A lysine sits next to last in the chain of the target, a eukaryotic BolA-like protein, offering a positive charge beside a site made of helices and an exposed strand. The binder is a 94-residue minibinder. Every structure and binding verdict here comes from computation, not experiment.

Target: MHAALAARLDAVHVKVTDVSGGCGSMFDIEVASEQFEGQSRVKQHRMVNEILKEEIKSMHGLTIRTMTPTQFANKA

Starting binder: SAERAVERFFARHRRRVARFAERNWDRIERRFEEAGVDLSEVGLIVHGGRPMTPADVYFELLLNLIKYALRSKSASIRRLALEEFARVERAAAQ

Predicted complex (target, then binder):
């Protein structure tokens, strides 16, 4: 997941956390990309879902947070 | 609780809620951003095993936004969440 998001979104930040205790069934994902700039929040999430569509089939669930690089930089 | 009432209503009226969210998303997003909600903190929950349609994305984003706003320490943000839920209720009743 990390490599696919980083490459396909040219991401400045990707964080993938297994929140199922190492079982690989539940993930929390943060991603920051310039490609999200000017895109609606819905479109941003659809872009991520398309990239991860095969991985999603084999997991129970995940939570996705999307941001622009400016939004990421402003998070202290 | 208010969050559970939102969850129950959304689940019962899924198709109509998704349609409302799609038609109104730009207004809703703008209103919550103007009120100080950081939408980058509102996560999308994806249920595994099937691909999400655009309608699913709108449904889940609106649900999670309202639930997030209801947990706010700001009374004005909590009021905005309740106002938006009331709009959803009225639209789904039509």
């Amino acid at each position: 997941m990390h490599a696919a998001l980083a490459a396909r979104l040219d991401a400045v930040h990707v964080k993938v956390t297994d929140v199922s205790g190492g079982c690989g069934s539940m993930f929390d994902i943060e991603v920051a990309s310039e490609q999200f700039e000017g895109q609606s929040r819905v479109k941003q999430h659809r872009m991520v879902n398309e990239i991860l569509k095969e991985e999603i089939k084999s997991m129970h669930g995940l939570t996705i947070r999307t941001m622009t690089p400016t939004q990421f930089a402003n998070k202290a | 609780s208010a969050e559970r009432a939102v969850e129950r209503f959304f689940a019962r009226h899924r198709r109509r809620v998704a349609r409302f969210a799609e038609r109104n998303w730009d207004r809703i997003e703008r209103r919550f951003e103007e009120a100080g909600v950081d939408l980058s903190e509102v996560g999308l929950i994806v249920h595994g095993g099937r691909p999400m349609t655009p309608a699913d994305v709108y449904f889940e984003l609106l649900l999670n936004l309202i639930k997030y706003a209801l947990r706010s320490k700001s009374a004005s943000i909590r009021r905005l969440a309740l106002e938006e839920f009331a709009r959803v209720e009225r639209a789904a009743a039509q």

Residues belong to the binder unless marked as the target's. At the start, the strand carrying L44 and V46 pairs with target I64 and L62, helix 2 lies against target V42, H45 and R46, and the loop from D38 to E41 meets that lysine, target K75. Each variant is compared with the parent sequence, the best design so far.

## Variant 1: S40->T

Q: Loop residue S40 hydrogen bonds to target K75. Does S40->T favour binding or disfavour it?

A: Favours it, by prediction, and T40 joins the parent sequence. Threonine keeps the hydrogen bond and packs against target M67, Q71 and K75, while E29 gains contact with target R41. The added methyl group probably fills a small gap.

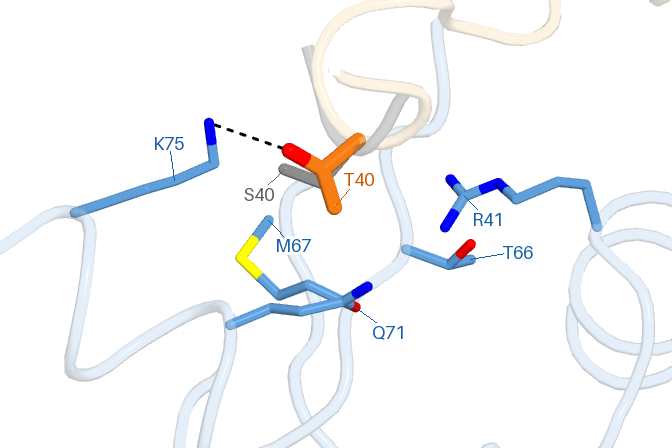
S40->T, with the old side chain gray, the new one orange, and target residues including M67, Q71 and K75 blue. The close-ups each come from a single predicted structure, whose polar contacts are dashed; only those that persist from model to model count as bonds in the text.

## Variant 2: L39->Q/L61->Q

Q: Loop residue L39 touches target R41 and makes a backbone hydrogen bond to it; L61 in helix 2 rests on target V42 and H45. What is the call on L39->Q/L61->Q: keep, cut, or indifferent?

A: Cut; predicted binding worsens. Q39 retains its contacts, while Q61 trades packing for a hydrogen bond at target H45. Losing hydrophobic surface may be the cost, at either position or both.

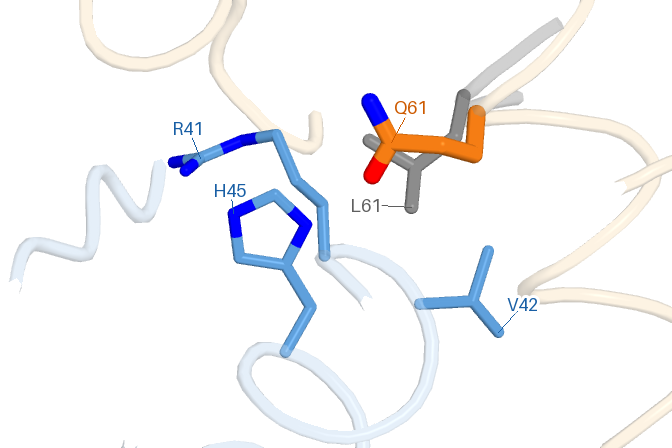
L61->Q beside target R41, V42 and H45.

## Variant 3: T40->Y

Q: T40 nestles against target M67 and Q71 and hydrogen bonds to target K75. What does T40->Y do to predicted binding?

A: Decline, and a large one. The binder can no longer be placed reliably. An aromatic ring is probably too big for a space that accepts serine and threonine.

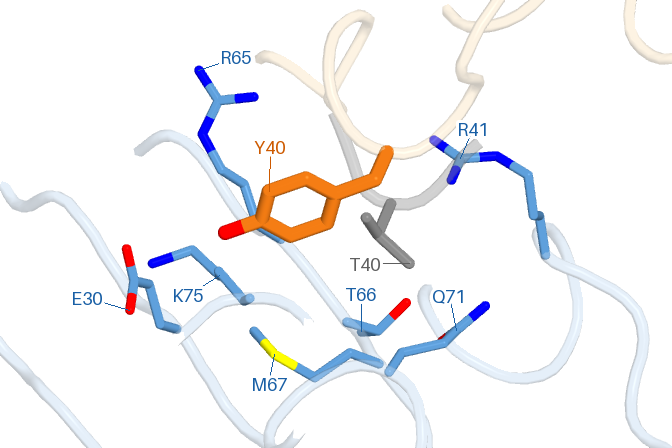
T40->Y with target M67, Q71, K75 and their neighbours.

## Variant 4: E41->P

Q: Loop residue E41 forms a salt bridge with target K75. Is E41->P a better binder than the parent sequence?

A: No, it is predicted to be far poorer, and its docking is uncertain. Proline cannot form the salt bridge and may also distort the loop.

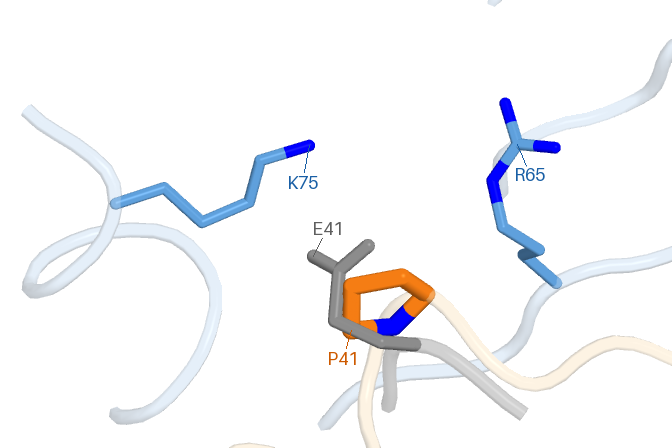
E41->P near target R65 and K75.

## Variant 5: L39->A

Q: L39 lies against target R41. How would you summarise the effect of L39->A?

A: Reduced binding, as modelled. Alanine still contacts target R41, but E29 loses its hydrogen bond to that residue's backbone, and T40 stops packing against target K75. Leucine's bulk may brace the surrounding loop.

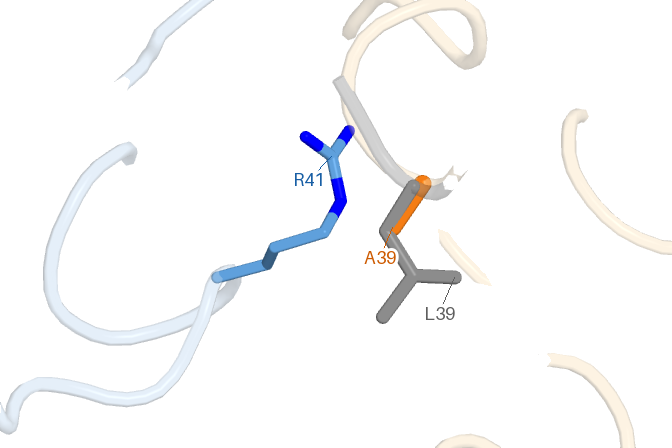
L39->A next to target R41.

## Variant 6: D38->Q/L39->K

Q: In the loop, D38 forms a salt bridge with target K75, and L39 contacts target R41. Does D38->Q/L39->K favour binding or disfavour it?

A: Strongly disfavours it, by prediction, leaving no dependable bound arrangement. Removing an acid and adding a base plausibly suits this positive patch badly, though the effects cannot be separated.

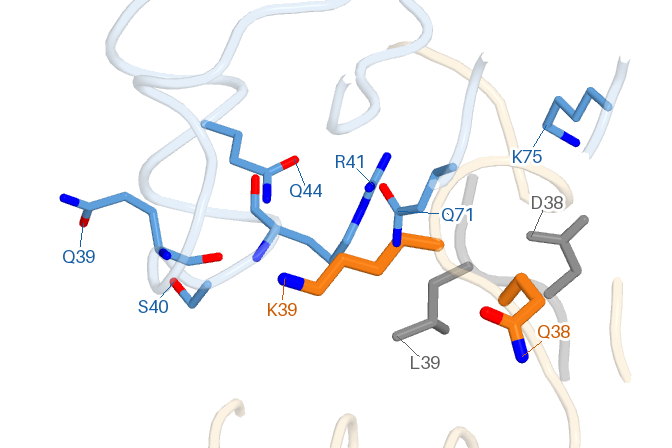
D38->Q/L39->K laid onto the earlier design's pose, near target R41, Q71 and K75.

## Variant 7: E29->Q/L61->W

Q: E29 in helix 1 touches target S40 and R41, hydrogen bonding to the latter's backbone; L61 meets target V42 and H45. Keep, cut, or indifferent for E29->Q/L61->W?

A: Cut; computed binding worsens greatly. Q29 keeps only its packing against target R41. W61 contacts target R41 and H45, hydrogen bonding to the histidine, while L39 loses its backbone hydrogen bond. Crowding by tryptophan, loss of the acid, or both could be responsible.

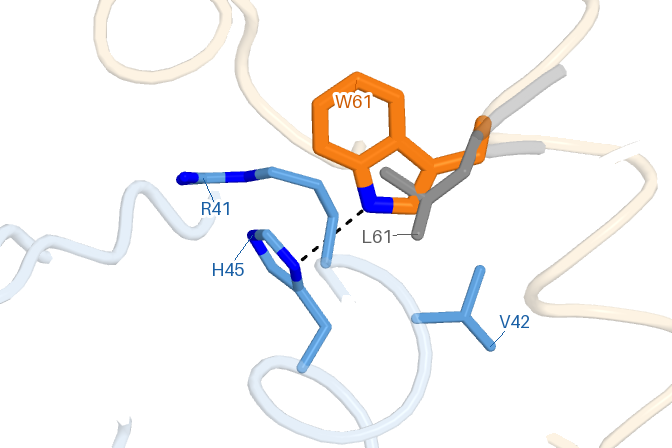
L61->W among target R41, V42 and H45.

## Variant 8: V42->R/L44->F

Q: The binder's loop residue V42 grazes target R41 and H45; strand residue L44 leans on target H45 and pairs with the backbone of target I64. What is predicted for V42->R/L44->F?

A: Decline, a steep one. No trustworthy complex emerges, so repulsion from target R41 and crowding by phenylalanine remain guesses.

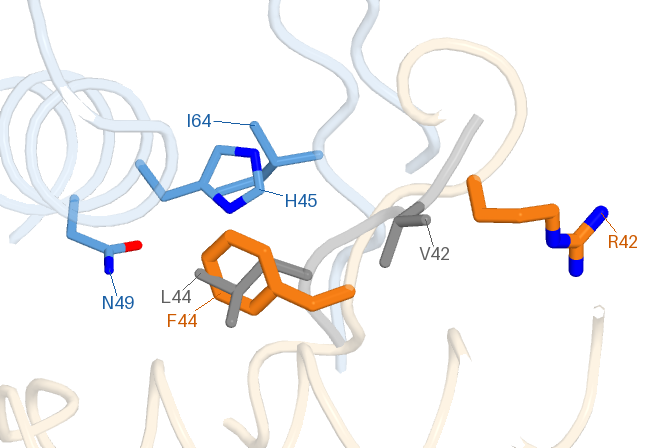
V42->R/L44->F with target H45, N49 and I64.

## Variant 9: E41->R

Q: E41 pairs its charge with target K75. Does E41->R make a better binder?

A: No, a poorer one by prediction. The arginine puts a like charge near target K75, suggesting repulsion in place of attraction. E29 and L39 also lose their hydrogen bonds to target R41.

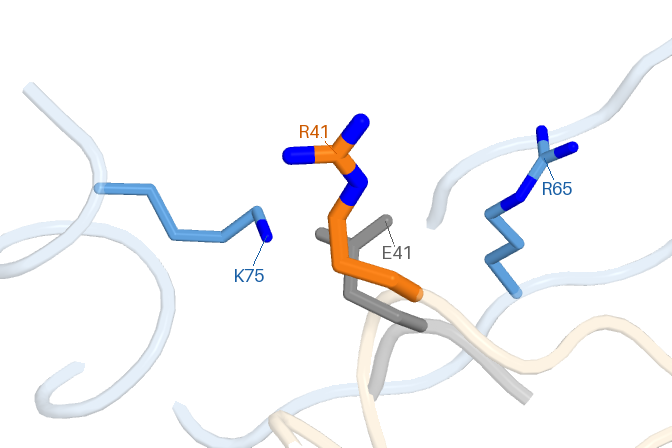
E41->R beside target R65 and K75.

## Variant 10: Y58->K

Q: Y58 in helix 2 rests on target V42. How would you summarise Y58->K?

A: Essentially unaltered binding in the model, so the parent sequence stays. Lysine still reaches target V42, although W25 and E29 lose contacts. The aromatic ring seems dispensable.

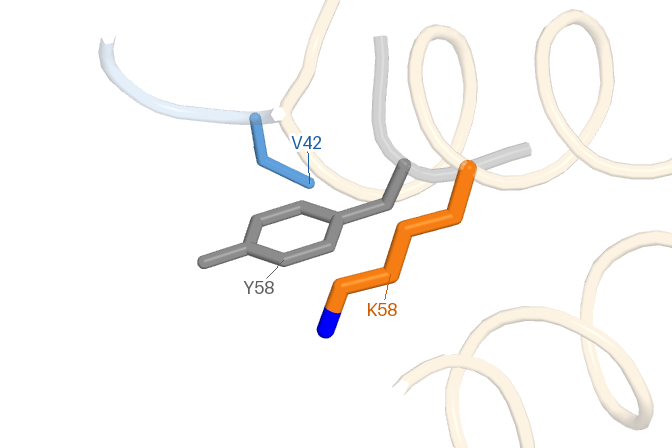
Y58->K next to target V42.

## Variant 11: G43->P

Q: G43, in the loop just before the strand, only brushes target I64 and R65. Does G43->P favour binding or disfavour it?

A: Greatly favours it, by prediction, and P43 joins T40 in the parent sequence. Proline packs against target T63 and R65. Its ring may also stiffen the backbone in a shape ready for strand pairing.

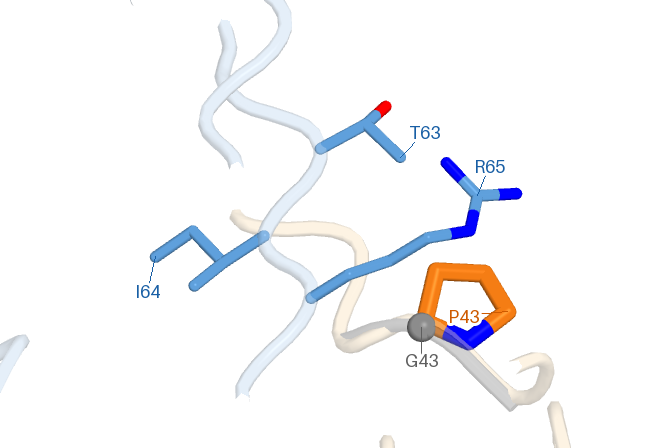
G43->P alongside target T63, I64 and R65.

## Variant 12: E41->K

Q: E41 still forms its salt bridge with target K75. Keep, cut, or indifferent for E41->K?

A: Cut; modelled binding worsens. The lysine merely skims target R65, and target K75 also loses its salt bridge with D38 and hydrogen bond with T40. Charge reversal appears to unsettle the whole cluster.

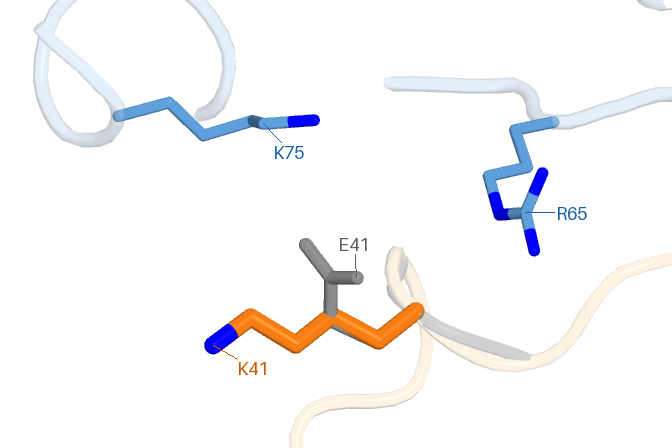
E41->K near target R65 and K75.

## Variant 13: V57->I

Q: V57 in helix 2 contacts target V42 and R46. What is the predicted consequence of V57->I?

A: None, or nearly so, and the parent sequence stays. Isoleucine additionally reaches target H45 and N49, but the wider contact brings no evident benefit.

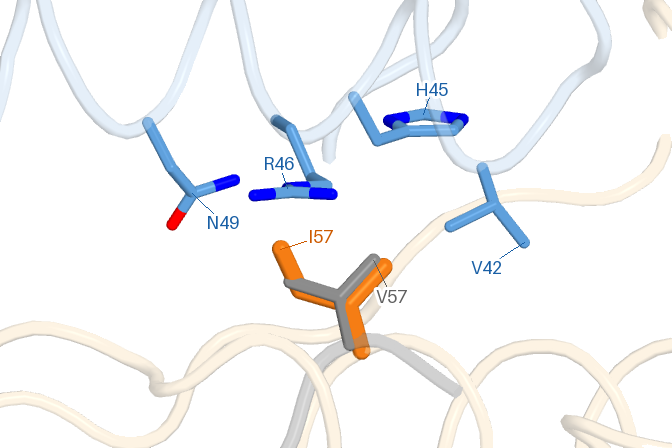
V57->I with target V42, H45, R46 and N49.

## Variant 14: V88->T

Q: V88 in helix 3 makes no lasting contact with the target. Is V88->T a better binder?

A: No, it is predicted to be poorer. Threonine makes no lasting contact either, and E29 stops touching target S40. The contacts explain little; a polar group might disturb the binder's own packing.

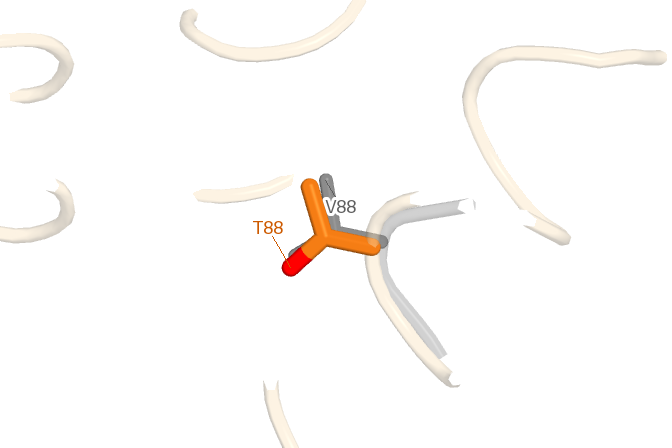
V88->T, with no target residue close enough to draw.

## Variant 15: E41->K/V57->I

Q: E41 pairs with target K75, and V57 touches target V42 and R46. How would you summarise E41->K/V57->I?

A: Reduced binding, as computed. The salt bridge disappears, while I57 again extends to target H45 and N49. The single substitutions point to lysine as the likely cause.

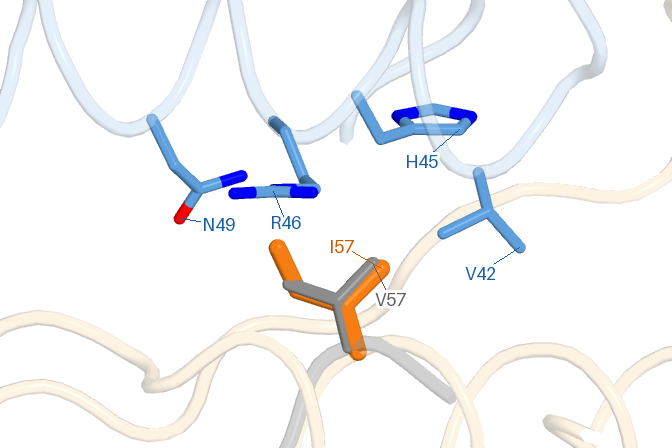
V57->I within this variant, beside target V42, H45, R46 and N49.

## Variant 16: V57->I/Y58->A

Q: V57 and Y58 both lie on target V42, and V57 also meets target R46. Does V57->I/Y58->A favour binding or disfavour it?

A: Favours it, by prediction, and both are kept. I57 adds target H45, while A58 scarcely reaches target V42; G49 and P51 lose contacts with target M59 and K57, respectively. Since V57->I alone is neutral, removing the ring may help the helix settle, but Y58->A is untested alone and the contacts offer no clear explanation.

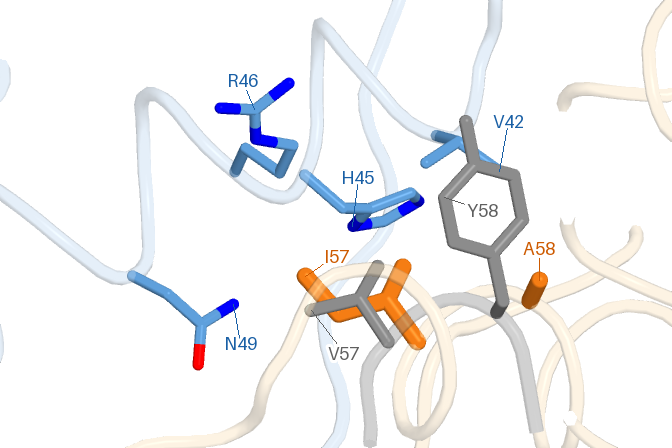
V57->I/Y58->A with target V42, H45, R46 and N49.

## What this target wants

The best design carries S40->T/G43->P/V57->I/Y58->A. Its interface is confidently modelled, and its predicted binding is far better than the starting binder's.

Final binder: SAERAVERFFARHRRRVARFAERNWDRIERRFEEAGVDLTEVPLIVHGGRPMTPADIAFELLLNLIKYALRSKSASIRRLALEEFARVERAAAQ

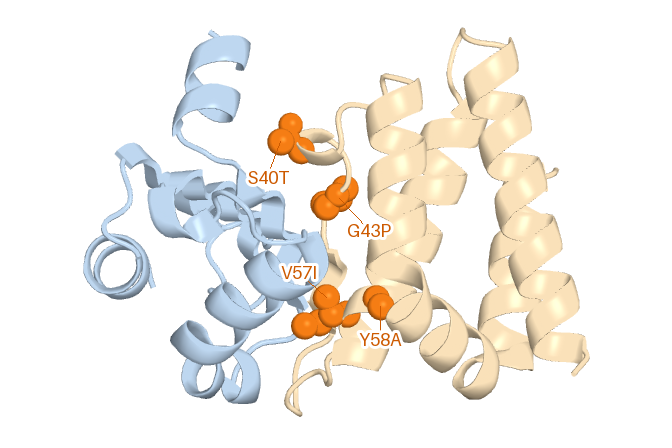
The final complex, with the target pale blue, the binder pale orange, and side chains that differ from the start as orange spheres.

The predictions favour an acidic loop around target K75: D38 and E41 for salt bridges, with compact threonine at 40 for packing and hydrogen bonding. They favour proline at 43, against target T63 and R65, leading into backbone pairing by L44 and V46. Along the target helix from R41 to R46, they favour aliphatic side chains at binder positions 39, 57 and 61, with W25 and E29 alongside and a small residue at 58 when 57 is isoleucine.

They disfavour a positive charge or proline at binder position 41, a bulky ring at 40, shrinking L39, and threonine at 88, even away from the interface. Replacing E29, D38, V42, L44 or L61 in the binder also looks risky, though that evidence comes only from paired substitutions.